# Variants of a minibinder against a bacterial FHA domain-containing protein

The starting design was an 80-residue, mostly helical minibinder that laid a short strand along a strand of its target, a bacterial FHA domain-containing protein.

Target sequence: MTITQAAAPTGTAVTIAGTVRTPLTLVRRLTDRQARVGFRVETDAGSYNVHANGILAEMLRLTTHRGDRVIVHGPAVTFSHPAQTIPDLEADSVELDLR

Starting binder sequence: QSMREAIEEFLEENPGMSEEEKIEAAKRIILEFWFGIPPGELDEYEVEIDDDDLKDLMREIMKNISGFSEEEIERFMKAL

Structure prediction before any mutation:
Amino acid sequence: MTITQAAAPTGTAVTIAGTVRTPLTLVRRLTDRQARVGFRVETDAGSYNVHANGILAEMLRLTTHRGDRVIVHGPAVTFSHPAQTIPDLEADSVELDLR
Amino acid sequence: QSMREAIEEFLEENPGMSEEEKIEAAKRIILEFWFGIPPGELDEYEVEIDDDDLKDLMREIMKNISGFSEEEIERFMKAL
Repeated sequence: MTITQAAAPTGTAVTIAGTVRTPLTLVRRLTDRQARVGFRVETDAGSYNVHANGILAEMLRLTTHRGDRVIVHGPAVTFSHPAQTIPDLEADSVELDLR
Repeated sequence: QSMREAIEEFLEENPGMSEEEKIEAAKRIILEFWFGIPPGELDEYEVEIDDDDLKDLMREIMKNISGFSEEEIERFMKAL
């Protein structure tokens, strides 16, 4: 299943492929109730803290589970905390590997 | 190491906190790292996680961080 948001921003888009290693957990932004989910994806090259917002987050929470293989696209790897070593990836689409 | 260091630095910068306040501060920092939320901004969110699910999440996160011993994790989990 592929869940795609608006057109990706220009720049160094990132694609990773790996295995979901945690449950998907959700928080909601108080100002507009936008959903945000977090989960860990482990790849051969390392782990990523993957995040999604809005409708993508809602759908992923319902459909994506620990152990699923996924392909994640996002505009850039970021580090939200100065001491962080595992990168964050803000997903604009996630494909589930159902094969 | 980096999440543990952030927690330790926060506690050093805020001496005089009660044990309950220390546990809440550590919980906040762990969730900020997990959700990619900048420091101090978790209050802008409502956490929609049952207490049992939150405890399971916290344990999973701490297990995967080399800076926490099993004993430290168990003490933290008991204090929650």

Binder Glu44, Glu46 and Glu48 paired through the backbone with target Leu30, Arg28 and Leu26, and the latter two glutamates also formed salt bridges with target arginines. From the binder's second helix, Trp34 and Phe35 rested on the target strands around Thr25 and Gly38, while binder Phe33 and Pro39 met the target loop at His81.

All structures and binding outcomes here were computed, and none was tested by experiment.

## 1. Glu46→Phe

Glu46→Phe was flagged for a possible affinity loss against the starting design. The glutamate had paired with the backbone of target Arg28 and formed a salt bridge with Arg33. Phenylalanine cannot balance that positive charge, a plausible cause, but the candidate could not be placed reliably on the target.

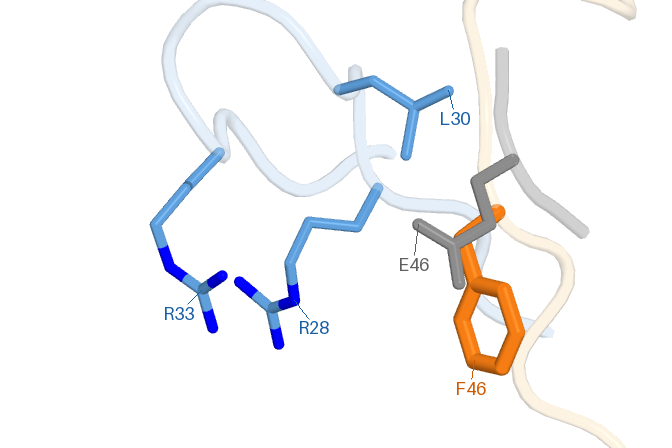
Binder Glu46→Phe, with the old side chain in gray, the new one in orange and target Arg28, Leu30 and Arg33 in blue. Dashes in these pictures mark polar contacts in a single prediction; only those that persist from model to model count as bonds in the text.

## 2. Pro38→Val + Leu57→Lys

Versus the current lead, still the starting design, the Pro38→Val + Leu57→Lys variant was predicted to be the weaker binder. Binder Pro38, in a loop, had only grazed target Ser80 and His81, whereas Leu57 in the fourth helix had leaned on target Thr25. Losing either loop stiffness or nonpolar contact could have hurt, but the modeled arrangement was too uncertain to tell.

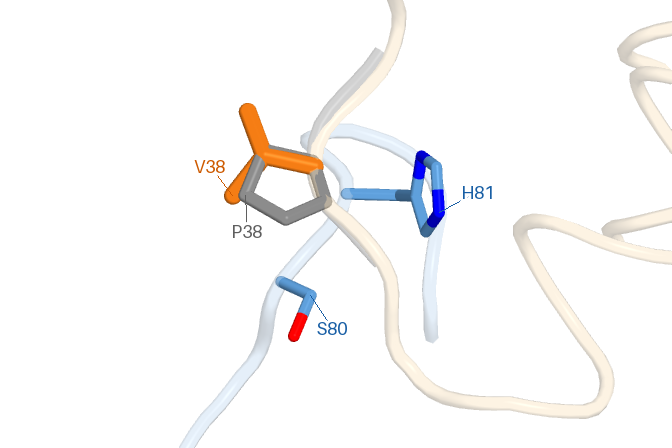
Binder Pro38→Val beside target Ser80 and His81.

## 3. Pro39→Leu + Ile49→Leu

In the Pro39→Leu + Ile49→Leu variant, predicted recognition of the target was about equal to that of the current lead. Binder position 39, in the third helix, gave up its contact with target His81. In the loop after the binder's strand, Leu49 met target Thr25 as the similarly sized isoleucine had. Neither change was kept.

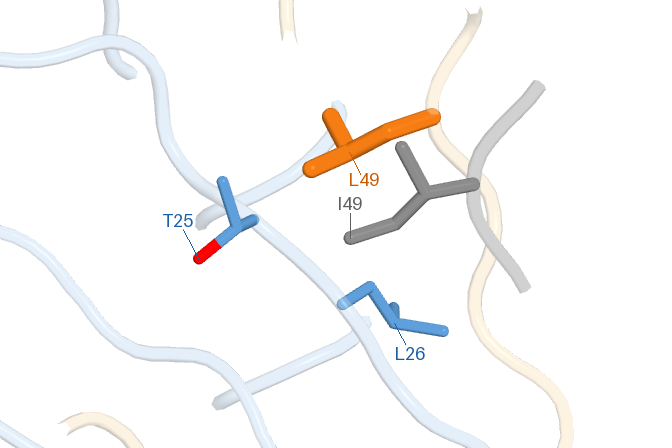
Binder Ile49→Leu with target Thr25 and Leu26.

## 4. Trp34→Phe + Pro39→Ala

The computed affinity conferred by Trp34→Phe + Pro39→Ala far exceeded that of the current lead. The tryptophan had spanned target Thr22, Gly38, Phe39 and Arg40 and hydrogen-bonded to Thr25. The smaller phenylalanine settled against target Gly38, Phe39 and Asn49, keeping the backbone hydrogen bond to His51. Binder Ala39 let go of target His81, and binder Leu31 reached target Val27.

The second helix may have seated better, although the credit could not be divided between the changes. Both were carried forward.

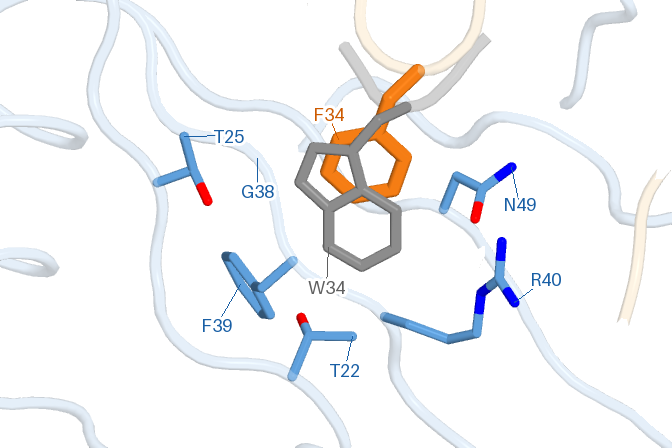
Binder Trp34→Phe among target Thr22, Thr25, Gly38, Phe39, Arg40 and Asn49.

## 5. Phe33→Gln + Asp53→Val

Should the binder carry Phe33→Gln + Asp53→Val, its affinity was expected to fall sharply. The ring of binder Phe33 had lain against target His81, which glutamine only brushed. In the fourth helix, Val53 traded the aspartate's contact with target Pro23 for a marginal one with Thr25. Binder Glu48 also lost its backbone pairing with target Leu26, suggesting that the disturbance spread to the strand.

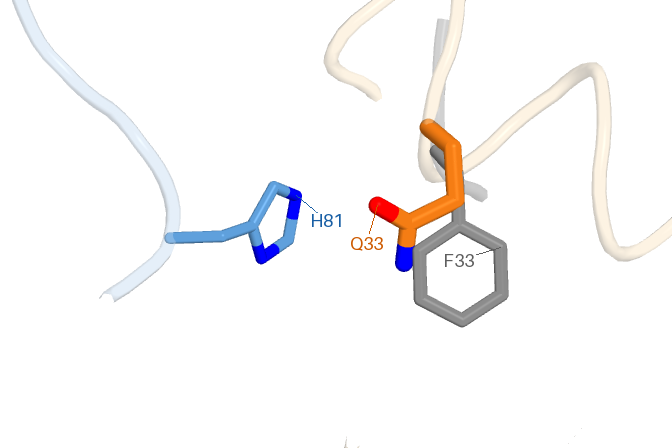
Binder Phe33→Gln next to target His81.

## 6. Phe35→Tyr + Val47→Tyr + Glu48→Met

Introducing Phe35→Tyr + Val47→Tyr + Glu48→Met gave a steep decline in predicted binding. Binder Tyr35 gained a hydrogen bond to the backbone of target Thr25 but no longer pressed against Arg36 or His51. Binder Tyr47 stayed on target Val27. Uncharged Met48 lost the glutamate's pairing with target Leu26 and its salt bridges to Arg28 and Arg61. That loss probably contributed, though it was not isolated.

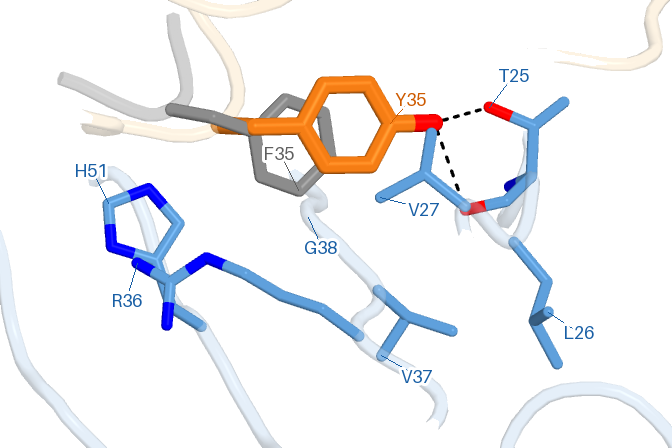
Binder Phe35→Tyr amid target residues including Thr25, Val27, Arg36 and His51.

## 7. Leu31→Met + Phe34→Leu + Leu57→Arg

Leu31→Met + Phe34→Leu + Leu57→Arg was flagged for a large predicted affinity loss. Binder Met31 left target Val27, and Leu34 merely skimmed target Gly38 and His51, without the ring's contacts to Phe39 and Asn49. Binder Arg57 replaced a leucine that had covered target Thr22 and Thr25, and it brought a like charge near Arg40. The binder shifted on the target, perhaps through both poorer packing and repulsion.

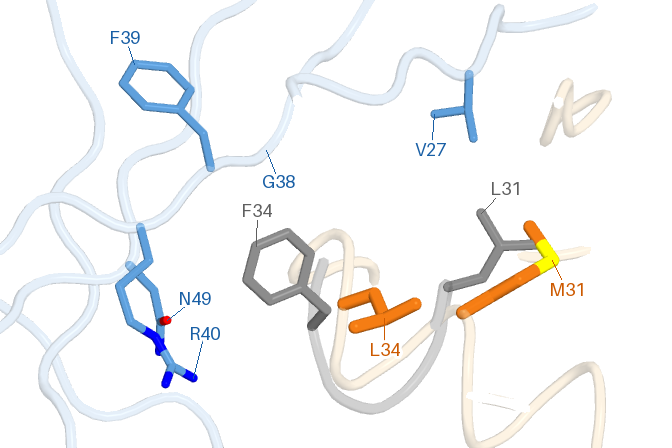
Binder Phe34→Leu and Leu31→Met with target Val27, Gly38, Phe39, Arg40 and Asn49.

## 8. Ser66→Tyr

Versus the current lead, the Ser66→Tyr variant was modeled as a much weaker binder. The serine, in the fourth helix, had made glancing contact with target Ala83, and the tyrosine made equally faint contact with Arg40 and Ile86. Meanwhile binder Phe34 came off target Asn49, and binder Phe35 stopped packing against target Arg36 and His51. The bulky ring apparently found no seat in this background and unsettled the central contacts.

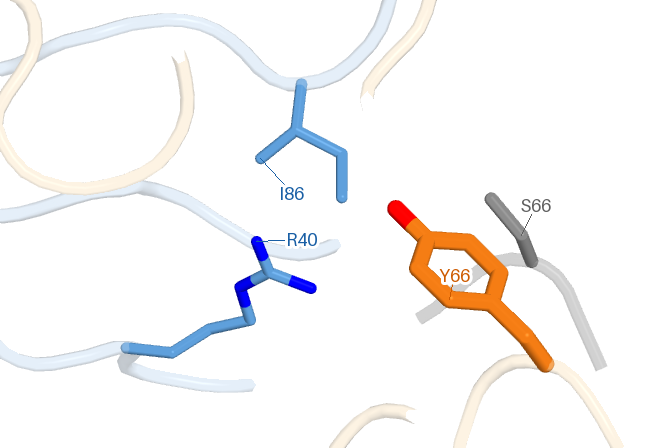
Binder Ser66→Tyr near target Arg40 and Ile86, with the old binder superimposed on the new pose.

## 9. Glu60→Asp

In the Glu60→Asp variant, predicted recognition of the target improved over the current lead. The glutamate, in the fourth helix, had touched target Thr22 and made a backbone hydrogen bond to Arg40. Aspartate kept the Thr22 contact and formed a salt bridge with Arg40, so the shorter side chain probably placed its charge better. Binder Phe34 also gained a backbone hydrogen bond to target Asn49. The change was carried forward.

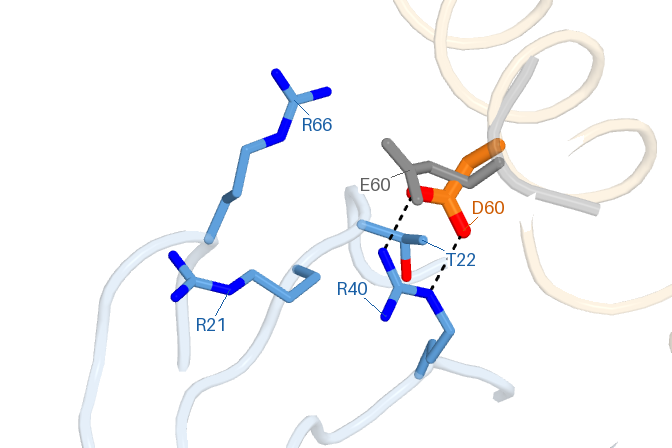
Binder Glu60→Asp with target Arg21, Thr22, Arg40 and Arg66.

## 10. Ala39→Pro

The computed affinity conferred by Ala39→Pro trailed that of the current lead by a wide margin. Proline restored the contact with target His81 that alanine lacked, and the preceding binder loop hydrogen-bonded to target Ser80 and His81. However, binder Leu31 lost target Val27, and binder Phe34 lost target Asn49.

This single change showed that position 39 mattered, possibly because rigid proline favored the loop contacts at the second helix's expense. Removing proline may not suffice, since candidate 3, with leucine here, had brought no gain.

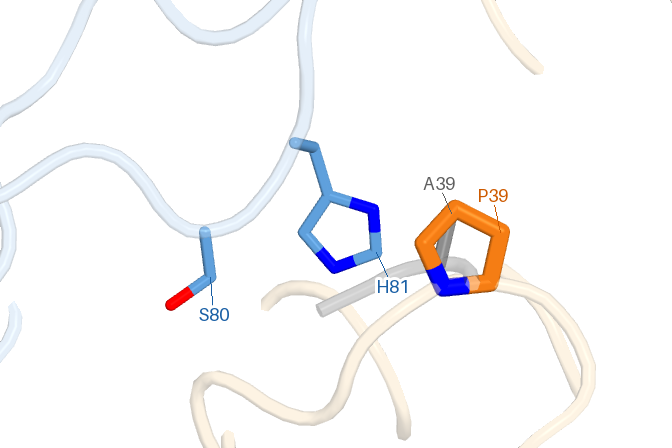
Binder Ala39→Pro beside target Ser80 and His81, with the old binder overlaid on the new pose.

## 11. Ile37→Tyr + Asp50→Thr + Ser66→Tyr

Should the binder carry Ile37→Tyr + Asp50→Thr + Ser66→Tyr, its affinity was expected to rise greatly. Binder Tyr66 lay against target Ala83 and Gln84, where serine had only grazed Thr85, and binder Ile65 also reached Gln84. In the binder's loops, position 37 went from no lasting contact to brushing target Val27 and Arg36, while position 50 stayed clear of the target.

Ser66→Tyr alone had fared badly in candidate 8, so its fit here presumably depended on Asp60 or the accompanying changes. All three changes entered the current lead.

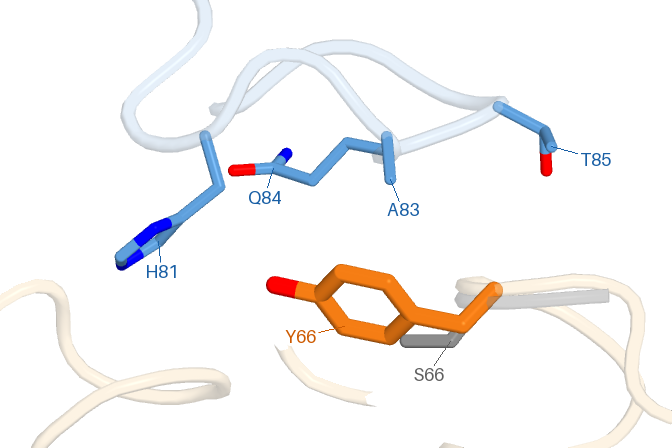
Binder Ser66→Tyr with target His81, Ala83, Gln84 and Thr85.

## 12. Phe35→Trp

Introducing Phe35→Trp brought a large decline in modeled binding. Tryptophan added hydrogen bonds to target Thr25 and Arg36 but surrendered phenylalanine's close fit against Val37, Gly38 and His51. Binder Glu48 also lost its salt bridge with target Arg33. As with tyrosine at this position, new hydrogen bonds seemed unable to make up for lost packing.

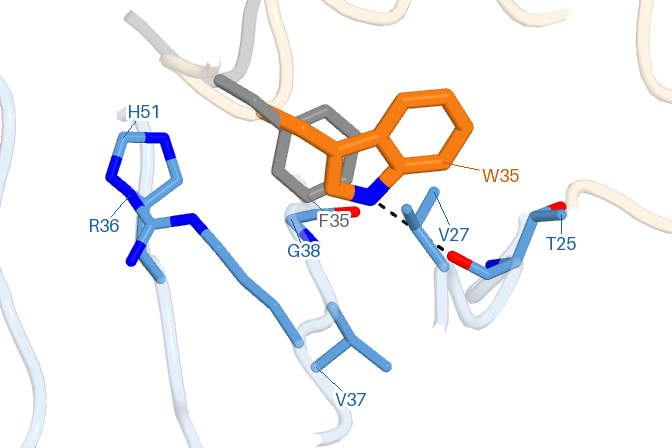
Binder Phe35→Trp among target Thr25, Val27, Arg36, Val37, Gly38 and His51.

## 13. Phe33→Gln + Asp56→Asn + Ile65→Val

Phe33→Gln + Asp56→Asn + Ile65→Val drew a flag for a severe predicted affinity loss. Binder Gln33 lost target His81, and neutral Asn56 lost the salt bridge to target Arg66. Binder Ile65 had nestled against target Gln84 and Ile86 and paired with the backbone of Thr85, whereas valine ended up loosely beside Arg21 and Thr22. The whole binder moved, and no single change could be blamed.

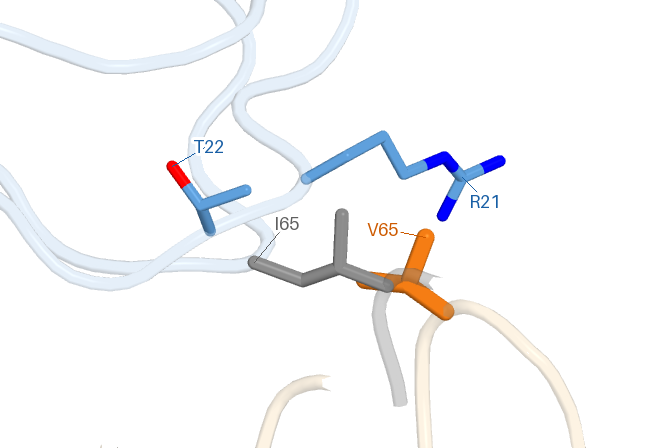
Binder Ile65→Val near target Arg21 and Thr22, with the old binder superimposed on the new pose.

## 14. Glu46→Arg

Versus the current lead, the Glu46→Arg variant was predicted to be by far the weaker binder. Backbone pairing with target Arg28 survived, but the salt bridge to Arg33 did not. The binder changed position, pulling its Phe33 off target His81 and its Phe34 off target Gly38. Together with candidate 1, this suggested that the arginine-rich stretch needs a negative partner here.

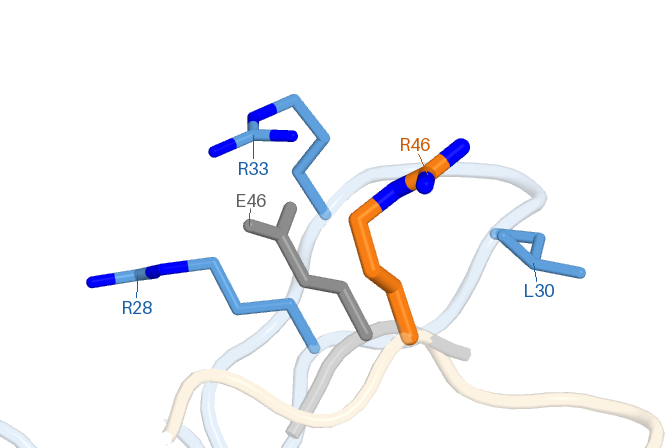
Binder Glu46→Arg with target Arg28, Leu30 and Arg33.

## 15. Glu48→Val + Asp53→Tyr + Tyr66→Leu

In the Glu48→Val + Asp53→Tyr + Tyr66→Leu variant, computed recognition of the target was far poorer than in the current lead. Binder Val48 still paired with target Leu26 but could not form salt bridges with Arg28, Arg33 or Arg61. Binder Tyr53 kept target Pro23 while losing the salt bridge to Arg66, and binder Leu66 fell away from target Ala83 and Gln84. The binder was displaced, with the missing negative charges a likely contributor.

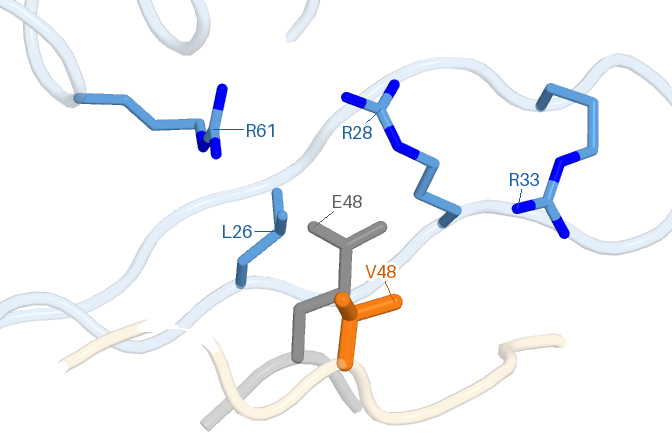
Binder Glu48→Val with target Leu26, Arg28, Arg33 and Arg61.

## 16. Phe35→His + Glu46→Asp + Val47→Phe

The predicted affinity conferred by Phe35→His + Glu46→Asp + Val47→Phe trailed that of the current lead. Binder Asp46 preserved the pairing with target Arg28 and the salt bridge to Arg33, and binder Phe47 met target Val27 more fully than valine had. The polar His35 hydrogen-bonded to target Thr25 but lost Gly38 and His51. This echoed the other replacements of Phe35, though any of the changes could have contributed.

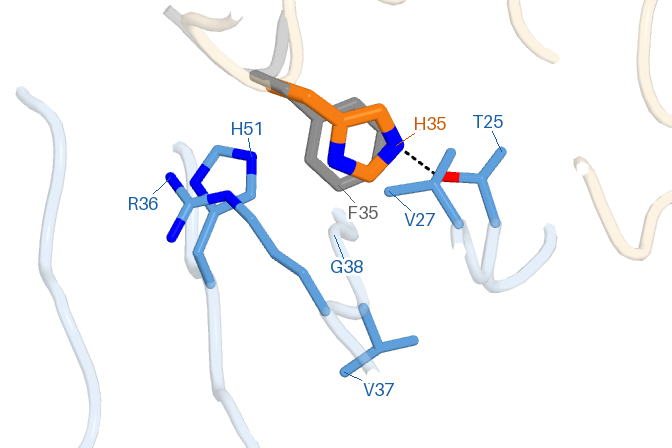
Binder Phe35→His among target Thr25, Val27, Arg36, Val37, Gly38 and His51.

## The best design and what the target wants

Candidate 11 was the best overall, with predicted binding far better than the start. It carried Trp34→Phe + Ile37→Tyr + Pro39→Ala + Asp50→Thr + Glu60→Asp + Ser66→Tyr.

Final binder sequence: QSMREAIEEFLEENPGMSEEEKIEAAKRIILEFFFGYPAGELDEYEVEITDDDLKDLMRDIMKNIYGFSEEEIERFMKAL

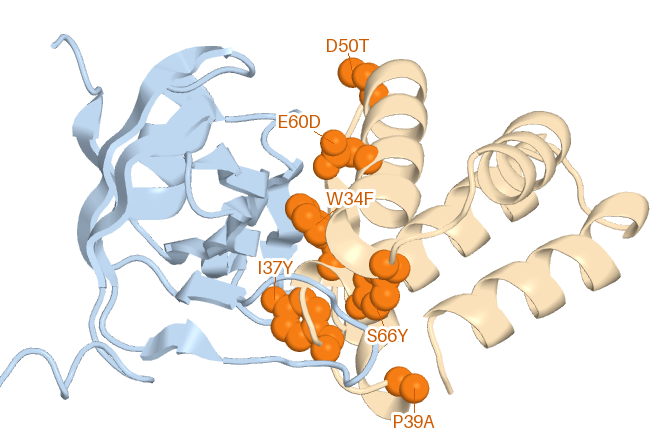
The final complex, with the target in pale blue, the binder in pale orange and side chains that differ from the start as orange spheres.

The predictions favored a nonpolar center on the binder's second helix, with phenylalanines at 34 and 35 over the target strands around Gly38, Leu31 on target Val27 and Phe33 on target His81. Alongside it, they favored a backbone-paired strand with acidic side chains at 46 and 48, facing target Arg28, Arg33 and Arg61.

On the fourth helix, the favored design set Asp53 and Asp56 against target Arg66, Asp60 against target Arg40 and nonpolar Leu57 on target Thr22 and Thr25. Binder Ile65 and Tyr66 covered the target loop from Ala83 to Ile86, although the tyrosine's value depended on the rest of the sequence.

The predictions argued against proline at binder position 39, larger or more polar rings at 35, and removing or reversing negative charges that face target arginines. New contacts were generally a poor trade when they loosened the central phenylalanines.